# Side-chain edits in a minibinder against Chloropicon glycine cleavage system H protein

A binder for this site on the Chloropicon glycine cleavage system H protein must accommodate exposed strand backbone, aromatic rings and charges of both signs, compensating for any water it strips from polar groups. All structures here, and all judgments of stronger, weaker or unchanged binding, are computed rather than measured.

Target sequence: MRSKVFTRAQEVLRRVGTRGGEERRVVFTMGVTERGLEDIGEVKAVTFPGKGAEREKGEVVAEVHWEGVVDSSADEMYHSLFRYEGNGLRKLRAPFACTVLELNSKLAANPNGPEILDAEREEGGGWIVQLEARERDLEGALKEGDVLSEEAYEEAKEAEDQLGRQGDAGRLQY

Starting binder: ERRFLRYPVYRRGLDRVEPVSAEVDAYVEGGILYFKLFLPDEENSARFTGPFTRENLRVLSRFLRRRLRVDVDFDDVR

The two are predicted to dock like this:
């Protein structure tokens, strides 16, 4: 099984171990990709539903609380006056049924620290939440395309970039 | 004297346009655009204030696409 796989929601999953028992289970971390972090502002907090929480596919396993303010006077590359204020939650959702194990303590202590940027790196310290699931569910998600290999993820990113460039040109004609 | 504006909101994916549940409150007063958007399903929000000009609409459109992953149809800005 691949050690690093991706979701279509700009999340990266990294296997960190296996647990035995009645059925083989995989332990993995979940973080946000570099592309996914471009979608949010300053990270104010990370939260999760608590250790031992059982999650069905699509249920929230962690939230990144963010805020972002851009004031044109603070950035000389803008040629007009404006103020933009954004805030929200980036919700990380279970890619398949899983059990929540823990929140990354470094991010809990310093949520806007640089480590959140490194979830895709080989040594990885930017993960947000650790999860446990049946290995067959992860393998099934890979076969069904619910999670992507790194190669498939890069192809999807390039395709999305192409569509974005076309959309930008059309809308900026106002 | 406030001039309220309507803005259709959508999200363009790889091969389709998807509906987005959005609450938009936008108006122009004294030549200034006051724009607020809330995405209740995602609990994301944005506010934008600045002169009502094409350049600022381009800036706003860019922030909405980059930060909230939505497109807004500014054809109804007039």
């Amino acid at each position: 099984m691949r050690s690093k796989v991706f979701t279509r929601a700009q999340e990266v999953l990294r296997r960190v171990g296996t647990r035995g028992g009645e059925e083989r289970r995989v332990v993995f971390t979940m973080g946000v990709t570099e592309r996914g972090l471009e979608d949010i502002g300053e990270v104010k907090a990370v939260t999760f539903p608590g250790k031992g929480a059982e999650r069905e596919k699509g249920e929230v396993v962690a939230e990144v609380h963010w805020e972002g303010v851009v004031d044109s006077s603070a950035d000389e590359m803008y040629h007009s006056l404006f103020r933009y204020e954004g805030n929200g939650l980036r919700k990380l959702r279970a890619p398949f049924a899983c059990t929540v194990l823990e929140l990354n303590s470094k991010l809990a202590a310093n949520p806007n620290g640089p480590e959140i940027l490194d979830a895709e790196r080989e040594e990885g310290g930017g993960w947000i939440v650790q999860l446990e699931a049946r290995e067959r569910d992860l393998e099934g998600a890979l076969k069904e395309g619910d999670v992507l290999s790194e190669e498939a993820y890069e192809e999807a990113k390039e395709a999305e970039d192409q569509l974005g460039r076309q959309g930008d040109a059309g809308r900026l004609q106002y | 004297e406030r001039r309220f504006l309507r803005y259709p909101v959508y999200r363009r994916g790889l091969d389709r346009v998807e509906p987005v549940s959005a609450e938009v409150d936008a108006y122009v007063e004294g030549g200034i655009l006051y724009f607020k958007l809330f995405l209740p399903d995602e609990e994301n929000s944005a506010r934008f204030t600045g002169p009502f000009t094409r350049e600022n609409l381009r800036v706003l459109s860019r922030f909405l696409r980059r930060r909230l992953r939505v497109d807004v149809d500014f054809d109804d800005v007039r």

The 78-residue starting binder, the first running best, pairs its fifth strand with a target strand and lays its first helix alongside.

## 1. G13E

Binder G13, in the first strand, has no steady target contact. With G13E, predicted binding moves sharply upward, and the edit is carried forward. E13 lies against target R8 and A9, while binder R12 and R16 gain contacts with target E160 and R8, respectively. Replacing glycine may steady this segment, and a carboxylate plausibly suits the nearby arginines.

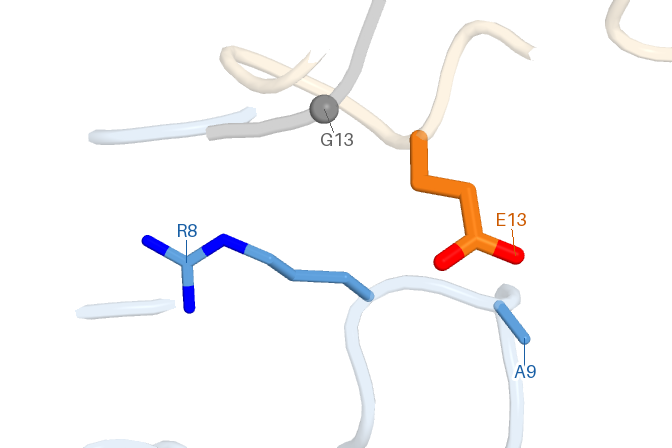
G13E beside target R8 and A9 (blue), with the old side chain gray, the new one orange and the old binder overlaid on the new pose. These views use one predicted model apiece and draw its polar contacts as dashes; a bond that most other predictions lack is treated as absent in the text.

## 2. G50P+N56D+R58I

Binder G50 grazes target L81 and F82. In the helix, N56 hydrogen-bonds to target S80 and the L81 backbone, and R58 to the target Q173 backbone. Should these edits be made, recognition is predicted to deteriorate greatly, so they are discarded. No reliable pose emerges. Proline may distort the strand, but the individual effects cannot be separated.

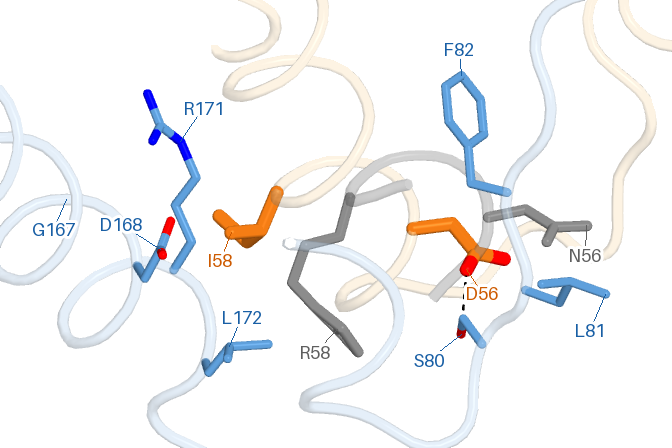
R58I and N56D near target S80, L81, F82 and D168.

## 3. T49I

Binder T49, in the fifth strand, pairs backbone to backbone with target R83. Judged against the running best, T49I confers greatly diminished predicted binding and is dropped. I49 pairs with target L81 instead, the pose shifts, and hydrogen bonds to target N87 and L89 disappear. New salt bridges to target K91 and R93 apparently cannot compensate. Threonine may help set the strand register, although its bond is through backbone.

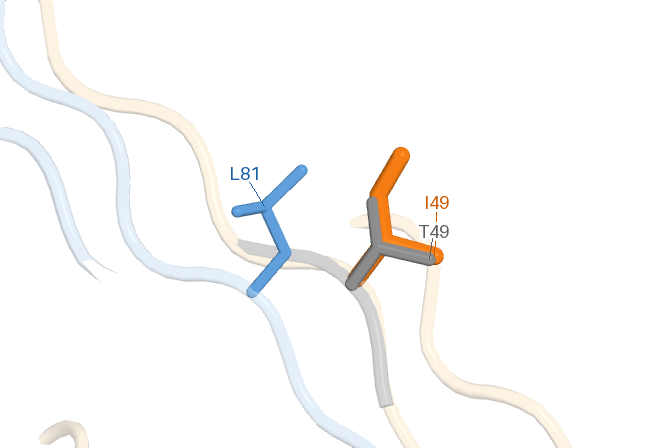
T49I beside target L81, with the old binder overlaid on the new pose.

## 4. N44W+R47V+N56V

Binder N44 hydrogen-bonds to the target L89 backbone, R47 pairs with target E85, and N56 bonds to target S80 and L81. The edited binder is expected to bind far less avidly than the running best, which stands. W44 meets target W66 and Y84, V56 meets target Y78, and V47 pairs with target R83. The register has slipped again, perhaps to accommodate the bulky tryptophan, though any of the edits could contribute.

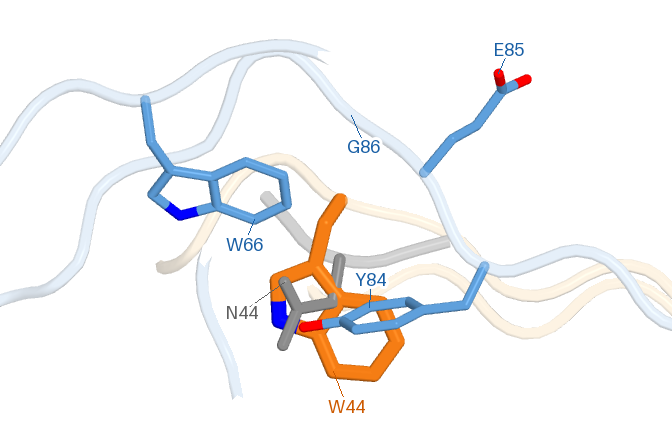
N44W near target W66 and Y84, with the old binder overlaid on the new pose.

## 5. N44S

Binder N44, bonded to the target L89 backbone, now changes alone. With N44S, the binder is predicted to grip the target better, and the edit is kept. S44 preserves that bond, while binder D75 loses its salt bridge to target R171. The contacts do not explain the gain; a smaller polar residue may simply fit more easily.

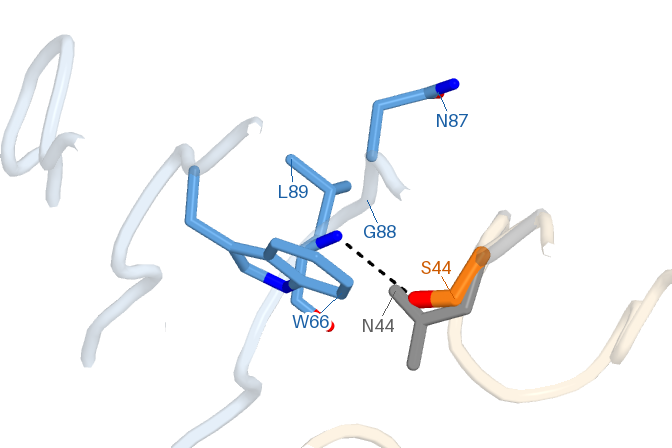
N44S near target W66, N87, G88 and L89.

## 6. L14I+D15E+F63Y

Binder loop residue L14 nestles against target R8, Y153, A156 and K157, and D15 forms a salt bridge with that arginine. Helix residue F63 contacts target V70, Y78, F82 and Y84. Modelled binding comes out far weaker than for the running best, and the edits are discarded. I14 loses target K157, E15 keeps the bridge, and Y63 hydrogen-bonds to the backbone of target D71 and Y84. Burying a hydroxyl or reshaping the loop could be responsible.

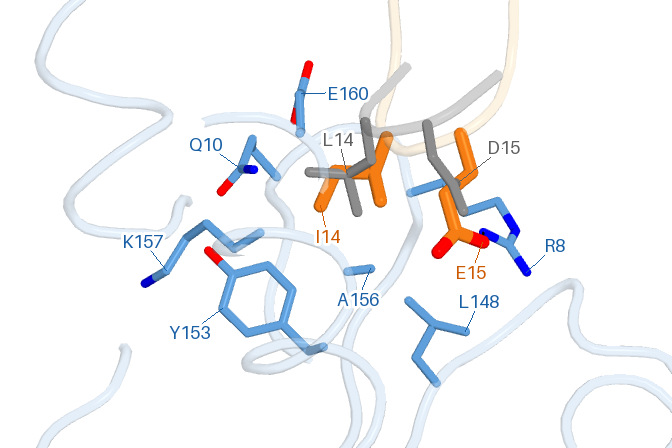
L14I and D15E near target R8, Y153, A156 and K157.

## 7. S45E+F63L+R67Q

Binder S45 pairs with target N87, and F63 sits among the target's aromatic rings. Helix residue R67 bonds to the backbone of target D39 and G68 and contacts target I40, W66 and Y84. Predicted binding moves upward, and all three edits are carried forward. E45 keeps the pairing, L63 retains target V70 and Y84, and Q67 keeps the D39 bond while adding one to target Y84. That added bond may help, but no edit is isolated.

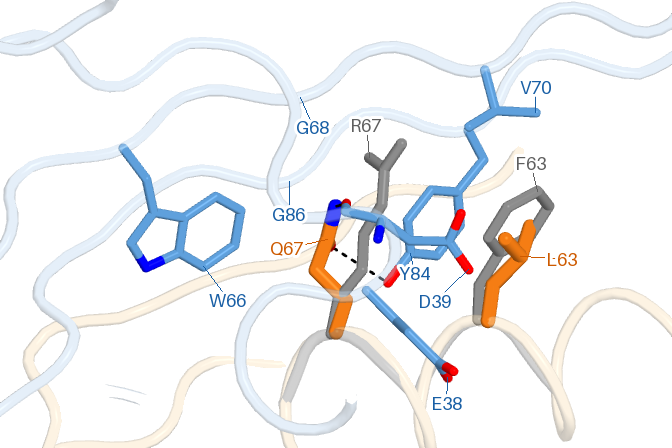
R67Q and F63L near target D39, W66, V70 and Y84.

## 8. F74L

Binder F74, in a loop, only brushes target R171 and L172. Should F74L be made, recognition is predicted to continue essentially unaltered, and the running best stays. L74 makes no steady contact, suggesting that the ring contributes little.

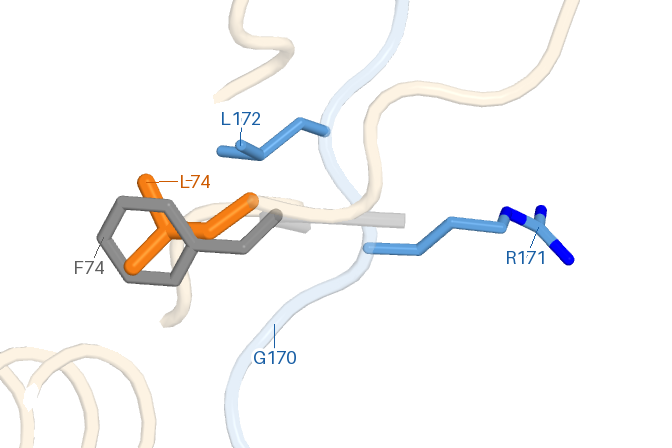
F74L near target G170, R171 and L172.

## 9. E42F+R58K+F74H

Binder loop residue E42 bonds to the backbone of target L89 and K91, and R58 to that of target D168. F74 skims target R171 and L172. Against the running best, these edits confer greatly diminished computed binding and are dropped. With no dependable pose, the cause is uncertain, although phenylalanine cannot reproduce glutamate's side-chain hydrogen bonding.

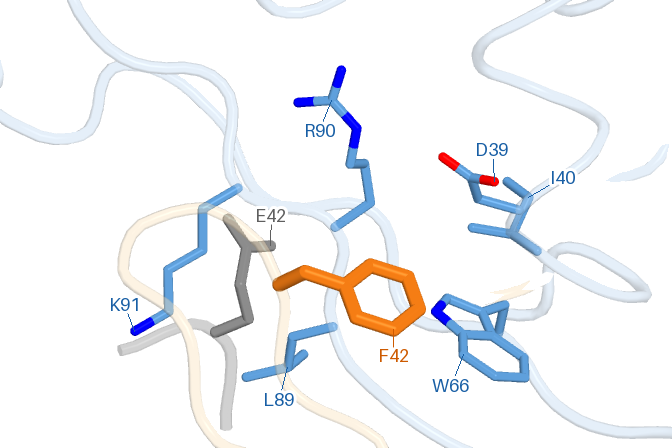
E42F near target L89, R90 and K91.

## 10. R12T+E43D+A46G

Binder R12 touches target E160. In the fifth strand, E43 contacts target L89 and forms a salt bridge with target K91, while A46 rests on target Y84. This design is expected to bind far less avidly than the running best and is discarded. D43 loses the bridge, and T12 and G46 make only glancing contacts. Each edit shortens a side chain, so lost reach is a plausible shared cause.

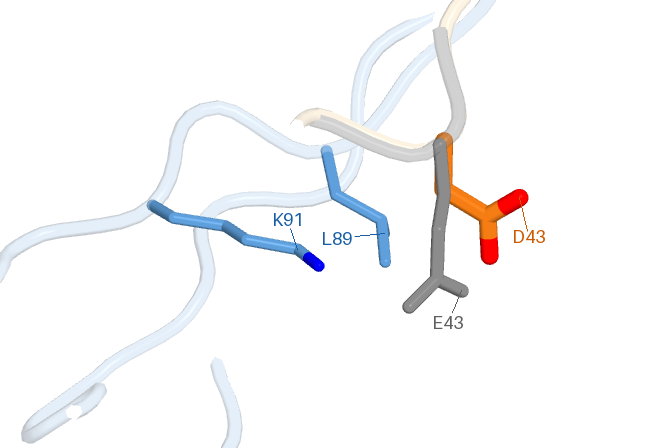
E43D beside target L89 and K91.

## 11. E55L

Binder E55, in the helix, has no persistent target contact. With E55L, the binder is predicted to grip worse, so glutamate stays. L55 reaches target H79 and S80, while binder E42 loses its bond to the target K91 backbone. Leucine may gain little against these polar residues.

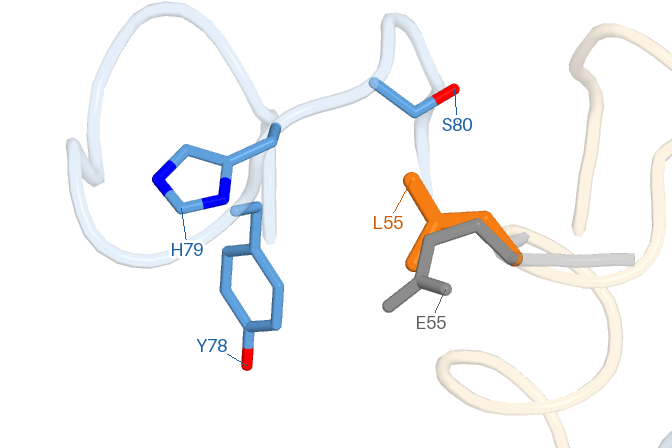
E55L near target Y78, H79 and S80.

## 12. Q67L

Binder Q67 hydrogen-bonds to target Y84 and the D39 backbone and lies against target W66. With Q67L, modelled binding comes out weaker than for the running best, and the edit is dropped. L67 touches only target Y84. The amide's hydrogen bonds, which leucine cannot make, probably matter.

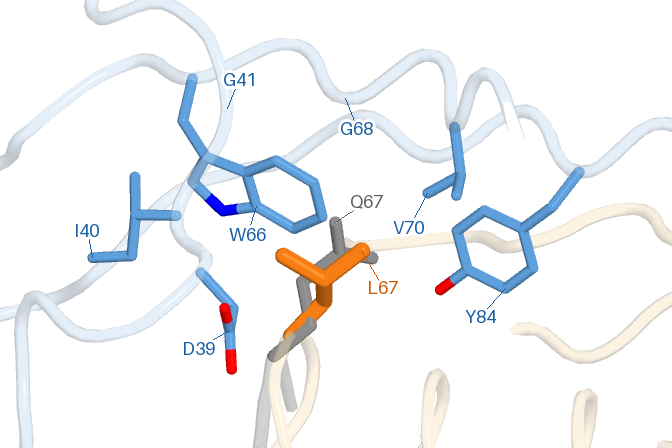
Q67L near target D39, W66 and Y84.

## 13. E43Q

Binder E43 contacts target L89 and pairs its charge with target K91. With E43Q, predicted binding shows no clear movement, and the running best stands. Q43 keeps the L89 contact and hydrogen-bonds to the lysine, suggesting that length and polarity matter more than charge.

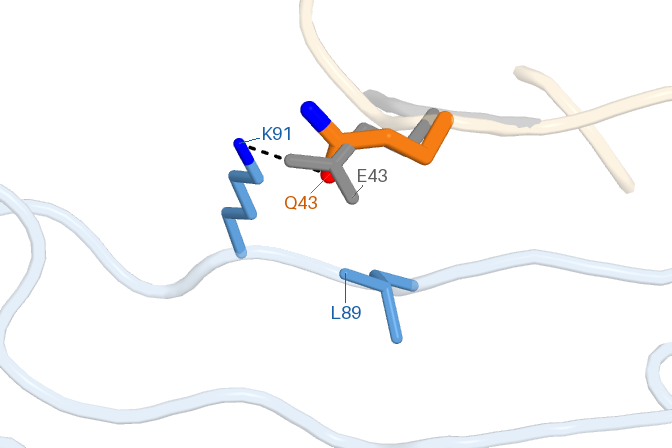
E43Q beside target L89 and K91.

## 14. R16K+E45D+A46Q

Binder R16, in the second strand, lies against the like-charged target R8. E45 pairs with target N87, and A46 touches target Y84. Should these edits be made, recognition is predicted to deteriorate sharply, so none is kept. K16 and D45 preserve their contacts. Q46 adds hydrogen bonds to target Y84 and N87, but binder E42 and S44 lose theirs to target K91 and L89, respectively. Glutamine may crowd the paired strands, though it is not tested alone.

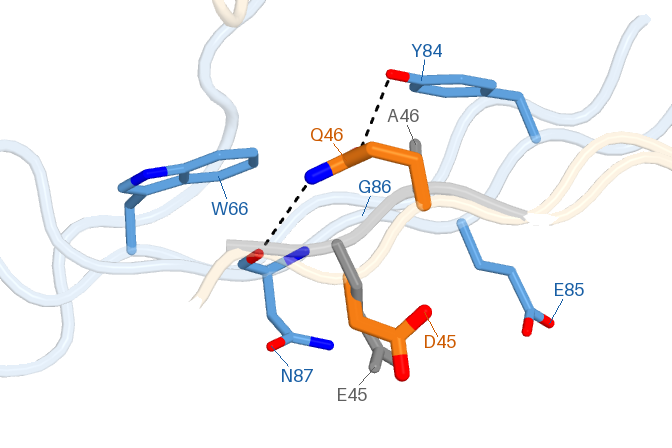
A46Q and E45D near target Y84, G86 and N87.

## 15. F48M

Binder F48, in the fifth strand, lies against target F82 and Y84. Judged against the running best, F48M confers much diminished predicted binding and is discarded. M48 retains only target F82, and hydrogen bonds to the backbone of target D39 and K91 vanish elsewhere. A rigid ring probably spans the aromatic pair better than flexible methionine.

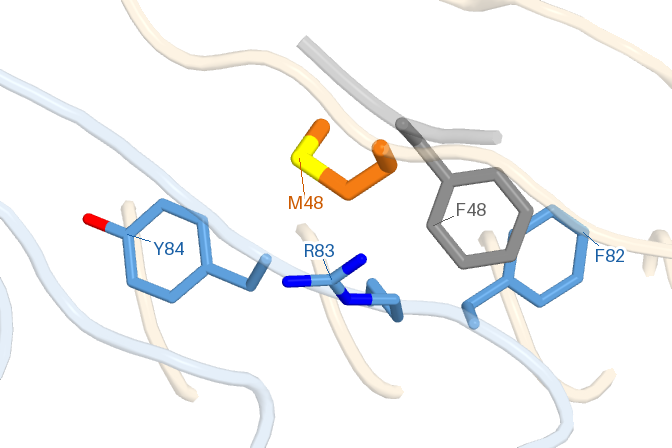
F48M beside target F82, R83 and Y84.

## What this target wants from a binder

The overall best design carries G13E+N44S+S45E+F63L+R67Q. Its interface is confidently modelled, and its predicted binding far exceeds that of the start.

Final binder: ERRFLRYPVYRRELDRVEPVSAEVDAYVEGGILYFKLFLPDEESEARFTGPFTRENLRVLSRLLRRQLRVDVDFDDVR

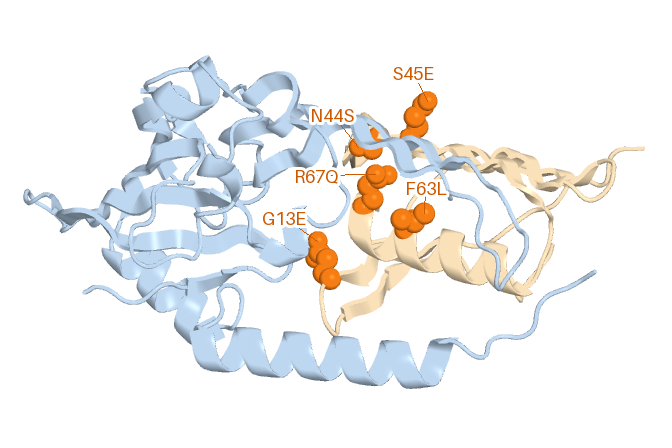
The final complex, with the target pale blue, the binder pale orange and side chains differing from the start as orange spheres.

The predictions favor keeping binder residues 42–49 in register along target R83, E85, N87 and L89. Within this binder stretch, they favor a long polar side chain at 43, serine at 44, phenylalanine at 48 and threonine at 49. Alanine at 46 also appears preferable, on evidence from combined edits only. Elsewhere in the binder, glutamate at 13 suits the region around target R8, glutamine at 67 supplies hydrogen bonds beside target Y84, and leucine is accommodated at 63.

The predictions disfavor replacing polar binder residues with hydrophobic ones at 49, 55 and 67, removing the ring at 48, and gaining new contacts at the expense of the existing strand pairing.